Researcher: The target is a MerR family transcriptional regulator from an unclassified Phenylobacterium, possibly just one domain: MSASPEFSLTQLSRTYGVTPRAIRHYDDVGLIKPHRNRANRRRLDLAERDRLLFILRLREAGLGLGEISRIVAVGRRHGPSEQLARACDALSDRIVDLECALPPKPASVEAAVSVLKALETEMAA

The starting nanobody, numbered sequentially along its chain, is: DVQLQASGGGSVQAGGSLRLSCVASQNDVFRYLAGWYRQVPGSQRERVALIIIRSINYAGSVEGRFTISRDNAKNSIYLQMNNLKPEDSAVYYCRAWYDGSYWGQGTQVTVSS

Predicted complex (target, then binder):
Amino acid sequence: MSASPEFSLTQLSRTYGVTPRAIRHYDDVGLIKPHRNRANRRRLDLAERDRLLFILRLREAGLGLGEISRIVAVGRRHGPSEQLARACDALSDRIVDLECALPPKPASVEAAVSVLKALETEMAA
Amino acid sequence: DVQLQASGGGSVQAGGSLRLSCVASQNDVFRYLAGWYRQVPGSQRERVALIIIRSINYAGSVEGRFTISRDNAKNSIYLQMNNLKPEDSAVYYCRAWYDGSYWGQGTQVTVSS
Repeated sequence: MSASPEFSLTQLSRTYGVTPRAIRHYDDVGLIKPHRNRANRRRLDLAERDRLLFILRLREAGLGLGEISRIVAVGRRHGPSEQLARACDALSDRIVDLECALPPKPASVEAAVSVLKALETEMAA
Repeated sequence: DVQLQASGGGSVQAGGSLRLSCVASQNDVFRYLAGWYRQVPGSQRERVALIIIRSINYAGSVEGRFTISRDNAKNSIYLQMNNLKPEDSAVYYCRAWYDGSYWGQGTQVTVSS
């Protein structure tokens, strides 16, 4: 018997280091769309789990929730390819801002570049 | 390890052109993020141009005059510099982000009045 994967907030928190409070906040502001199981607890399907991971990667790169919300909205309306393209554009702008910052923030640049590389690899696949 | 070799600098009169080249010792070094920076003695190194997977970004002072490009087959990036001004005089450095950050050794550009 096979079943579609579902993820509890506790599983996601343990695996990815995000707090259940943060996940609930992302739901509250419309960044993710969990469903409720028979016990009325939030569950993410595979697609929403992947969206959460995407949000977390952009947060790691230093993007604000407002920018991330715009990117996710593009993804919901136009699909994952457009979402990735918009995210890569936002990361490019972030890298430029960081390179122009005084004093220099090399660790922040490295974080944003690392996320950009990961997204480009996904886009090229 | 990854090595970047910059070349193409020289002396030119104002209004002239130069083309800088930077070759990497390995494939895909310039694949994701690469750029050109410049430094005048006594000043901090400044961004001139970045080439990113899907976009290009220029410093405002060079936009319209400089063009960055990439040739993956030759493991190279270039900076075409047109309508050069004395304030463009600097040591120009290429940079790549690969498995770390790498810099070329620099190439001197001197623009005389």

Where is the site?

Modeller: On the target's helices, between Cys88 and Ala124, where hydrophobic and charged residues mix. Every structure and binding effect here is a computational judgement, not a measurement.

Researcher: With lysine in place of Arg31, in the nanobody's CDR1, does binding drop?

Modeller: No, it is predicted to stay level. The starting design has no reliable pose, and lysine keeps the charge without finding a lasting contact. The baseline stays.

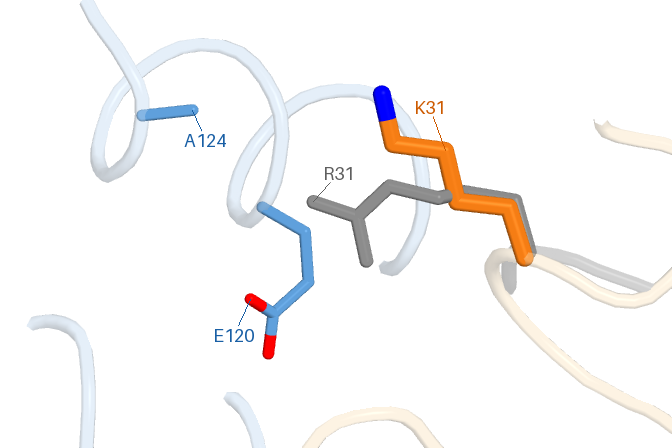
Lysine in place of Arg31 with the target's Glu120 and Ala124, showing the old side chain gray, the new one orange and target residues blue. In every panel, a dashed line is a polar contact in that particular model; the text goes by what most predictions agree on, which may be fewer bonds.

Researcher: Does aspartate in place of Trp97, in CDR3, enhance binding?

Modeller: No, predicted binding is diminished. Neither version docks convincingly, so contacts cannot say why.

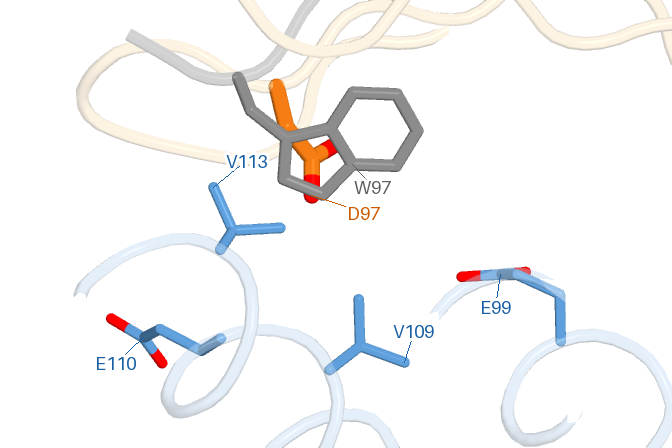
Aspartate in place of Trp97, with the target's Glu99, Val109, Glu110 and Val113.

Researcher: Is tyrosine in place of Arg95, also in CDR3, an upgrade?

Modeller: No, a predicted downgrade. It removes a positive charge, but both poses are too uncertain to explain the result.

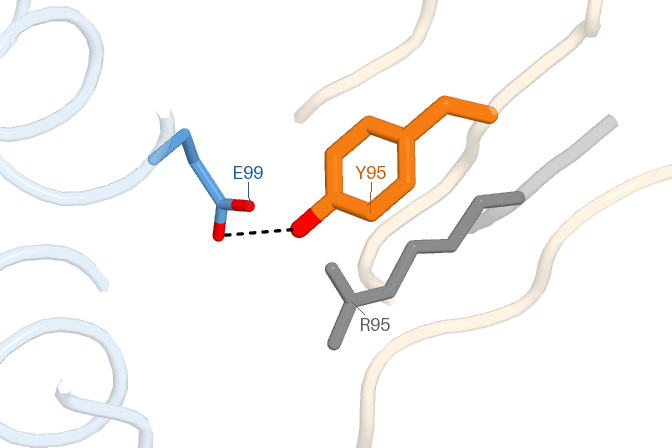
Tyrosine in place of Arg95, with the target's Glu99.

Researcher: Classify leucine in place of Ile53, in CDR2: stronger, weaker or no change?

Modeller: Much stronger, as predicted, and it becomes the baseline. A credible pose emerges, with leucine against the target's Cys88, Leu116 and Glu120. Leucine branches farther from the backbone than isoleucine, which may suit this spot.

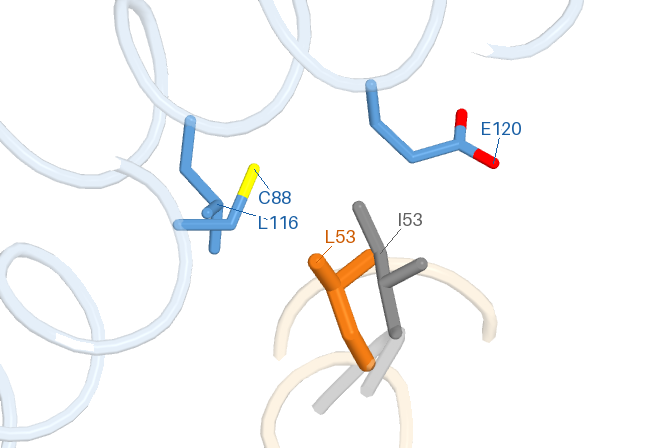
Leucine in place of Ile53, with the target's Cys88, Leu116 and Glu120.

Researcher: Is glycine in place of Tyr98, in CDR3, stronger or weaker?

Modeller: Far weaker in the model. The backbone hydrogen bond to the target's Lys117 disappears, and neighbouring Trp97 loses the target's Glu110 and Ser114. Glycine's flexibility may unsettle the loop.

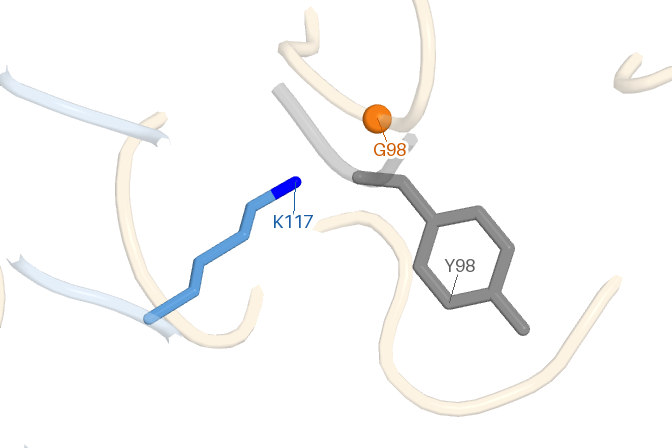
Glycine in place of Tyr98, with the target's Lys117.

Researcher: How does alanine in place of Leu33, in CDR1, affect the bound state?

Modeller: It is predicted to stabilise it, and is carried forward. Leucine rests on the target's Val113, which alanine only grazes. However, the nanobody's Arg47 gains contact with Cys100, its Arg54 forms a salt bridge with Asp89, and its Trp97 trades Glu110 and Ser114 for Glu99. Less bulk perhaps lets the nanobody settle differently.

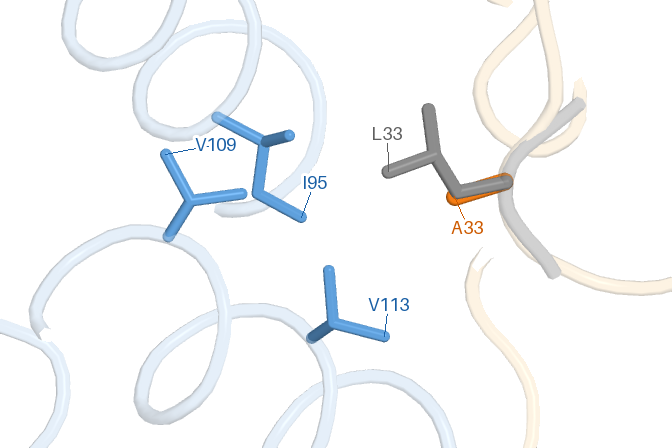
Alanine in place of Leu33, with the target's Ile95, Val109 and Val113.

Researcher: Does binding fall with aspartate in place of Leu50, in CDR2?

Modeller: Yes, predicted binding falls sharply. Leucine lies against the target's Val96 and Glu99; with aspartate, no dependable pose remains. A negative charge probably suits neither the hydrophobic valine nor the acidic glutamate.

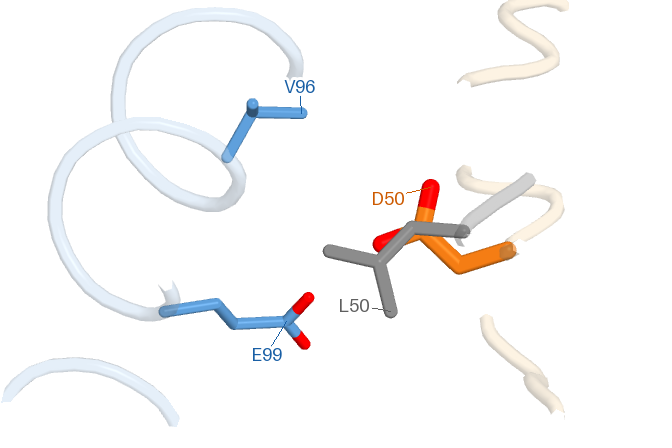
Aspartate in place of Leu50, with the target's Val96 and Glu99.

Researcher: Is binding enhanced by methionine in place of Leu53?

Modeller: No, the model has it diminished. Methionine keeps the target's Leu116 and Glu120 but loses Cys88, suggesting that shape matters beyond hydrophobicity.

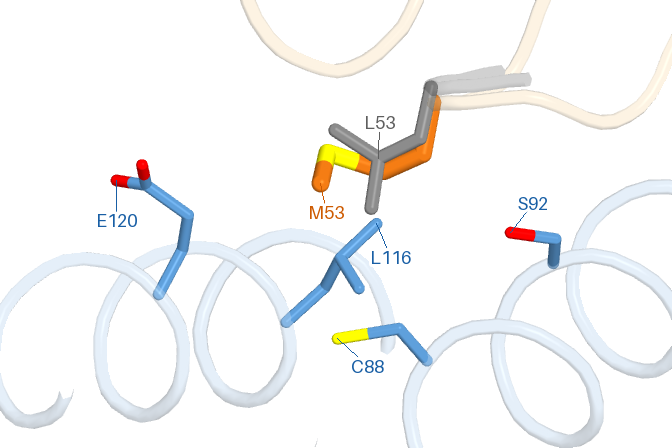
Methionine in place of Leu53, with the target's Cys88, Ser92, Leu116 and Glu120.

Researcher: Would tryptophan in place of Tyr98 be an upgrade?

Modeller: More of a predicted sidegrade, so tyrosine stays. Tryptophan merely brushes the target's Lys117, without the backbone hydrogen bond. Losing that bond alone therefore seems insufficient to explain glycine's result.

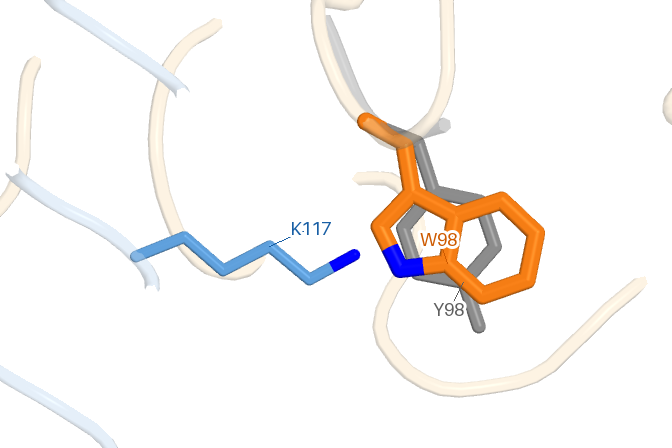
Tryptophan in place of Tyr98, with the target's Lys117.

Researcher: Which bin takes aspartate in place of Asn57, in CDR2: stronger, weaker or unchanged?

Modeller: Weaker, by prediction. Both residues touch the target's Val96, so contacts don't explain it. Added negative charge may be unwelcome on this acid-rich helix.

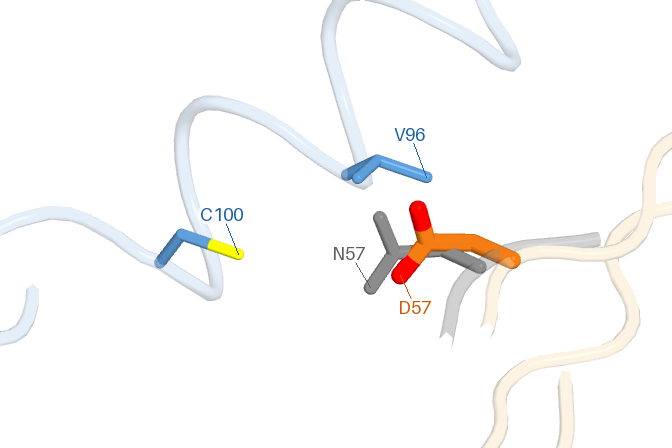
Aspartate in place of Asn57, with the target's Val96 and Cys100.

Researcher: Stronger or weaker for aspartate in place of Tyr32, in CDR1?

Modeller: Much weaker, the model predicts. Tyrosine lies against the target's Lys117 and Glu120. With aspartate the nanobody adopts another pose, where this residue scarcely reaches the target's Cys100. The ring probably helps hold the baseline orientation.

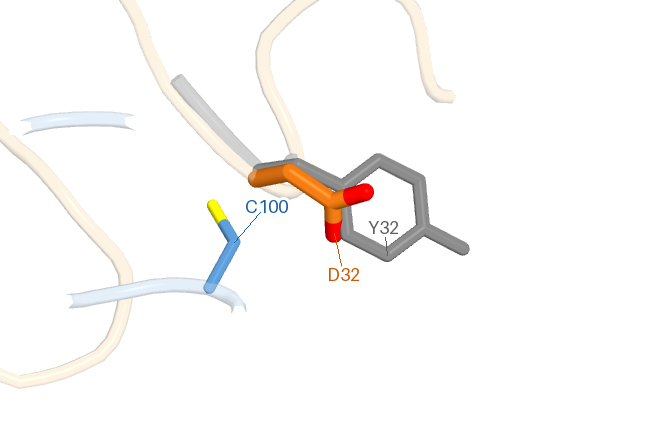
Aspartate in place of Tyr32, with the target's Cys100 and the old binder overlaid on the new pose.

Researcher: What does arginine in place of Ser55, in CDR2, do to the bound state?

Modeller: It stabilises the modelled complex, giving a new baseline. Serine's hydrogen bond to the target's Asp93 becomes a salt bridge, and the nanobody's Ala33 now sits against Val113. Charge or greater reach could be responsible.

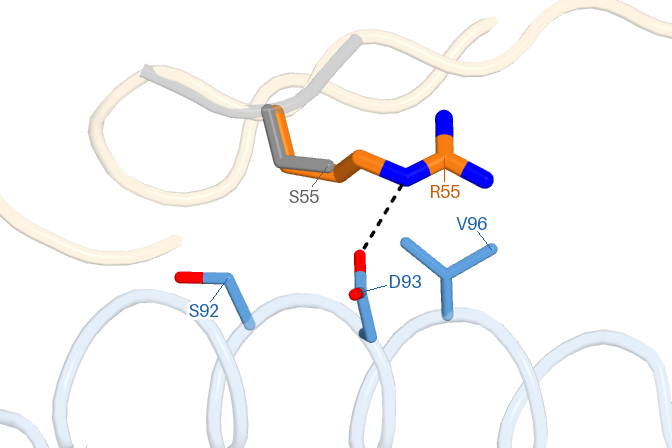
Arginine in place of Ser55, with the target's Ser92, Asp93 and Val96.

Researcher: Does binding go down with leucine in place of Arg55?

Modeller: No, it is expected to stay level, and arginine is kept. The salt bridge goes, as does the backbone hydrogen bond from the nanobody's Ile52 to Ser92, but leucine leans on the target's Ser92, Asp93 and Val96. Packing can apparently substitute for charge pairing here.

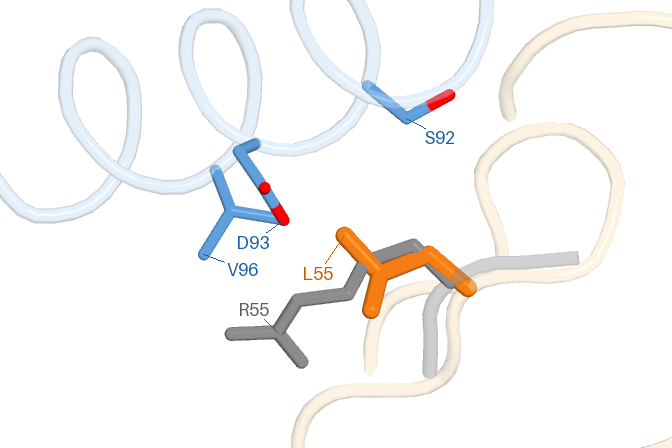
Leucine in place of Arg55, with the target's Ser92, Asp93 and Val96.

Researcher: Does glutamate in place of Arg31 enhance binding?

Modeller: No, predicted binding is greatly diminished. Arginine forms a salt bridge with the target's Glu120, whereas glutamate holds no stable contact, probably through repulsion. The nanobody's Ile52 also loses its hydrogen bond to Ser92.

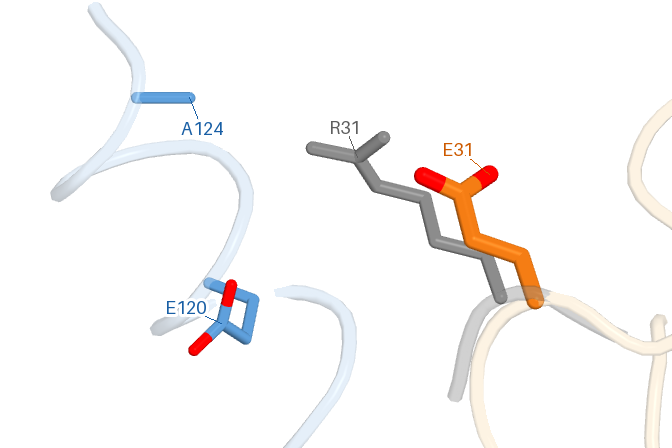
Glutamate in place of Arg31, with the target's Glu120 and Ala124.

Researcher: Is valine in place of Tyr98 an upgrade?

Modeller: A predicted sidegrade, leaving the baseline unchanged. Valine hardly meets the target's Lys117 and loses the backbone hydrogen bond. The nanobody's Asp99 pairs with that lysine instead, and its Arg55 reaches Asp89, perhaps compensating. A ring seems unnecessary here.

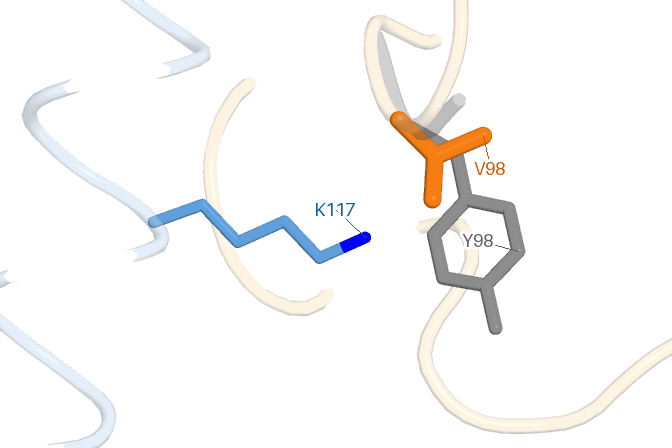
Valine in place of Tyr98, with the target's Lys117.

Researcher: Sort isoleucine in place of Leu53: stronger, weaker or no change?

Modeller: Weaker in the prediction. Like methionine, it keeps the target's Leu116 and Glu120 but misses Cys88. The nanobody's Ala33 loses Val113 and its Ile52 loses the Ser92 hydrogen bond, though its Arg55 gains packing against Asp93. Leucine's shape again appears to fit best.

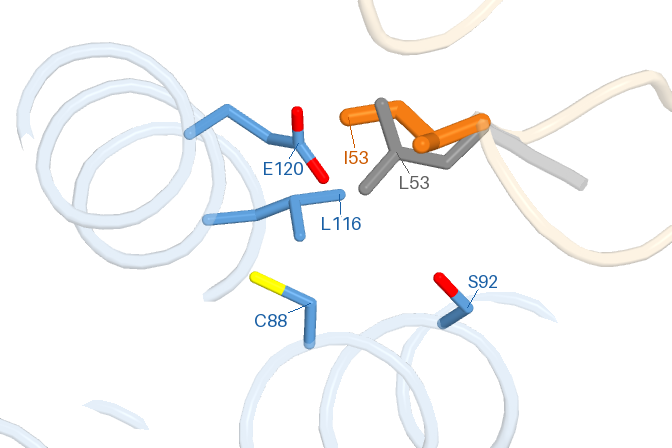
Isoleucine in place of Leu53, with the target's Cys88, Ser92, Leu116 and Glu120.

Researcher: Which design is best overall?

Modeller: The one carrying Ala33, Leu53 and Arg55, with a confidently modelled interface and far better predicted binding than the start: DVQLQASGGGSVQAGGSLRLSCVASQNDVFRYAAGWYRQVPGSQRERVALIILRRINYAGSVEGRFTISRDNAKNSIYLQMNNLKPEDSAVYYCRAWYDGSYWGQGTQVTVSS

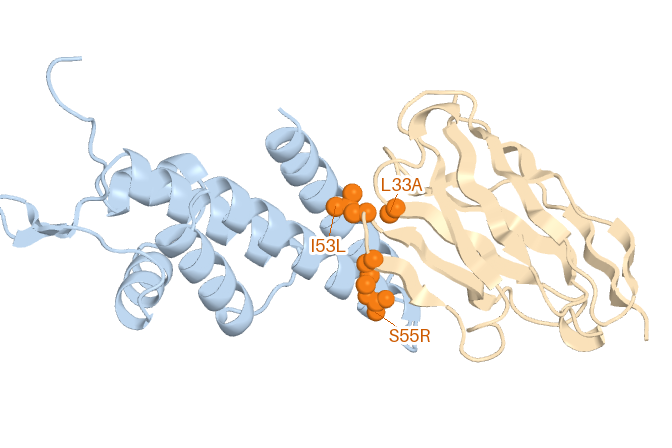
The whole final complex, target pale blue and binder pale orange, with side chains that differ from the start as orange spheres.

Researcher: What does this target want from a binder?

Modeller: The predictions favor well-fitted hydrophobic packing: leucine at binder position 53 against the target's Cys88, Leu116 and Glu120, leucine at 50 against Val96 and Glu99, and tyrosine at 32 against Lys117 and Glu120. Small alanine at 33 and tryptophan at 97 both meet the target's Val113.

They also favor positive charge facing the target's acids. The binder's Arg31 pairs with Glu120, Arg54 with Asp89, Arg55 with Asp93 and Arg95 with Glu99, although leucine serves about equally at 55. The binder's Tyr37 and Ile52 add hydrogen bonds to Glu99 and Ser92, but neither they nor Arg54 are varied in any trial.

Binder position 98 tolerates tyrosine, tryptophan or valine, but the predictions argue against glycine there. They also disfavor isoleucine or methionine at 53, tyrosine at 95, and the acidic mutations tried at 31, 32, 50, 57 and 97.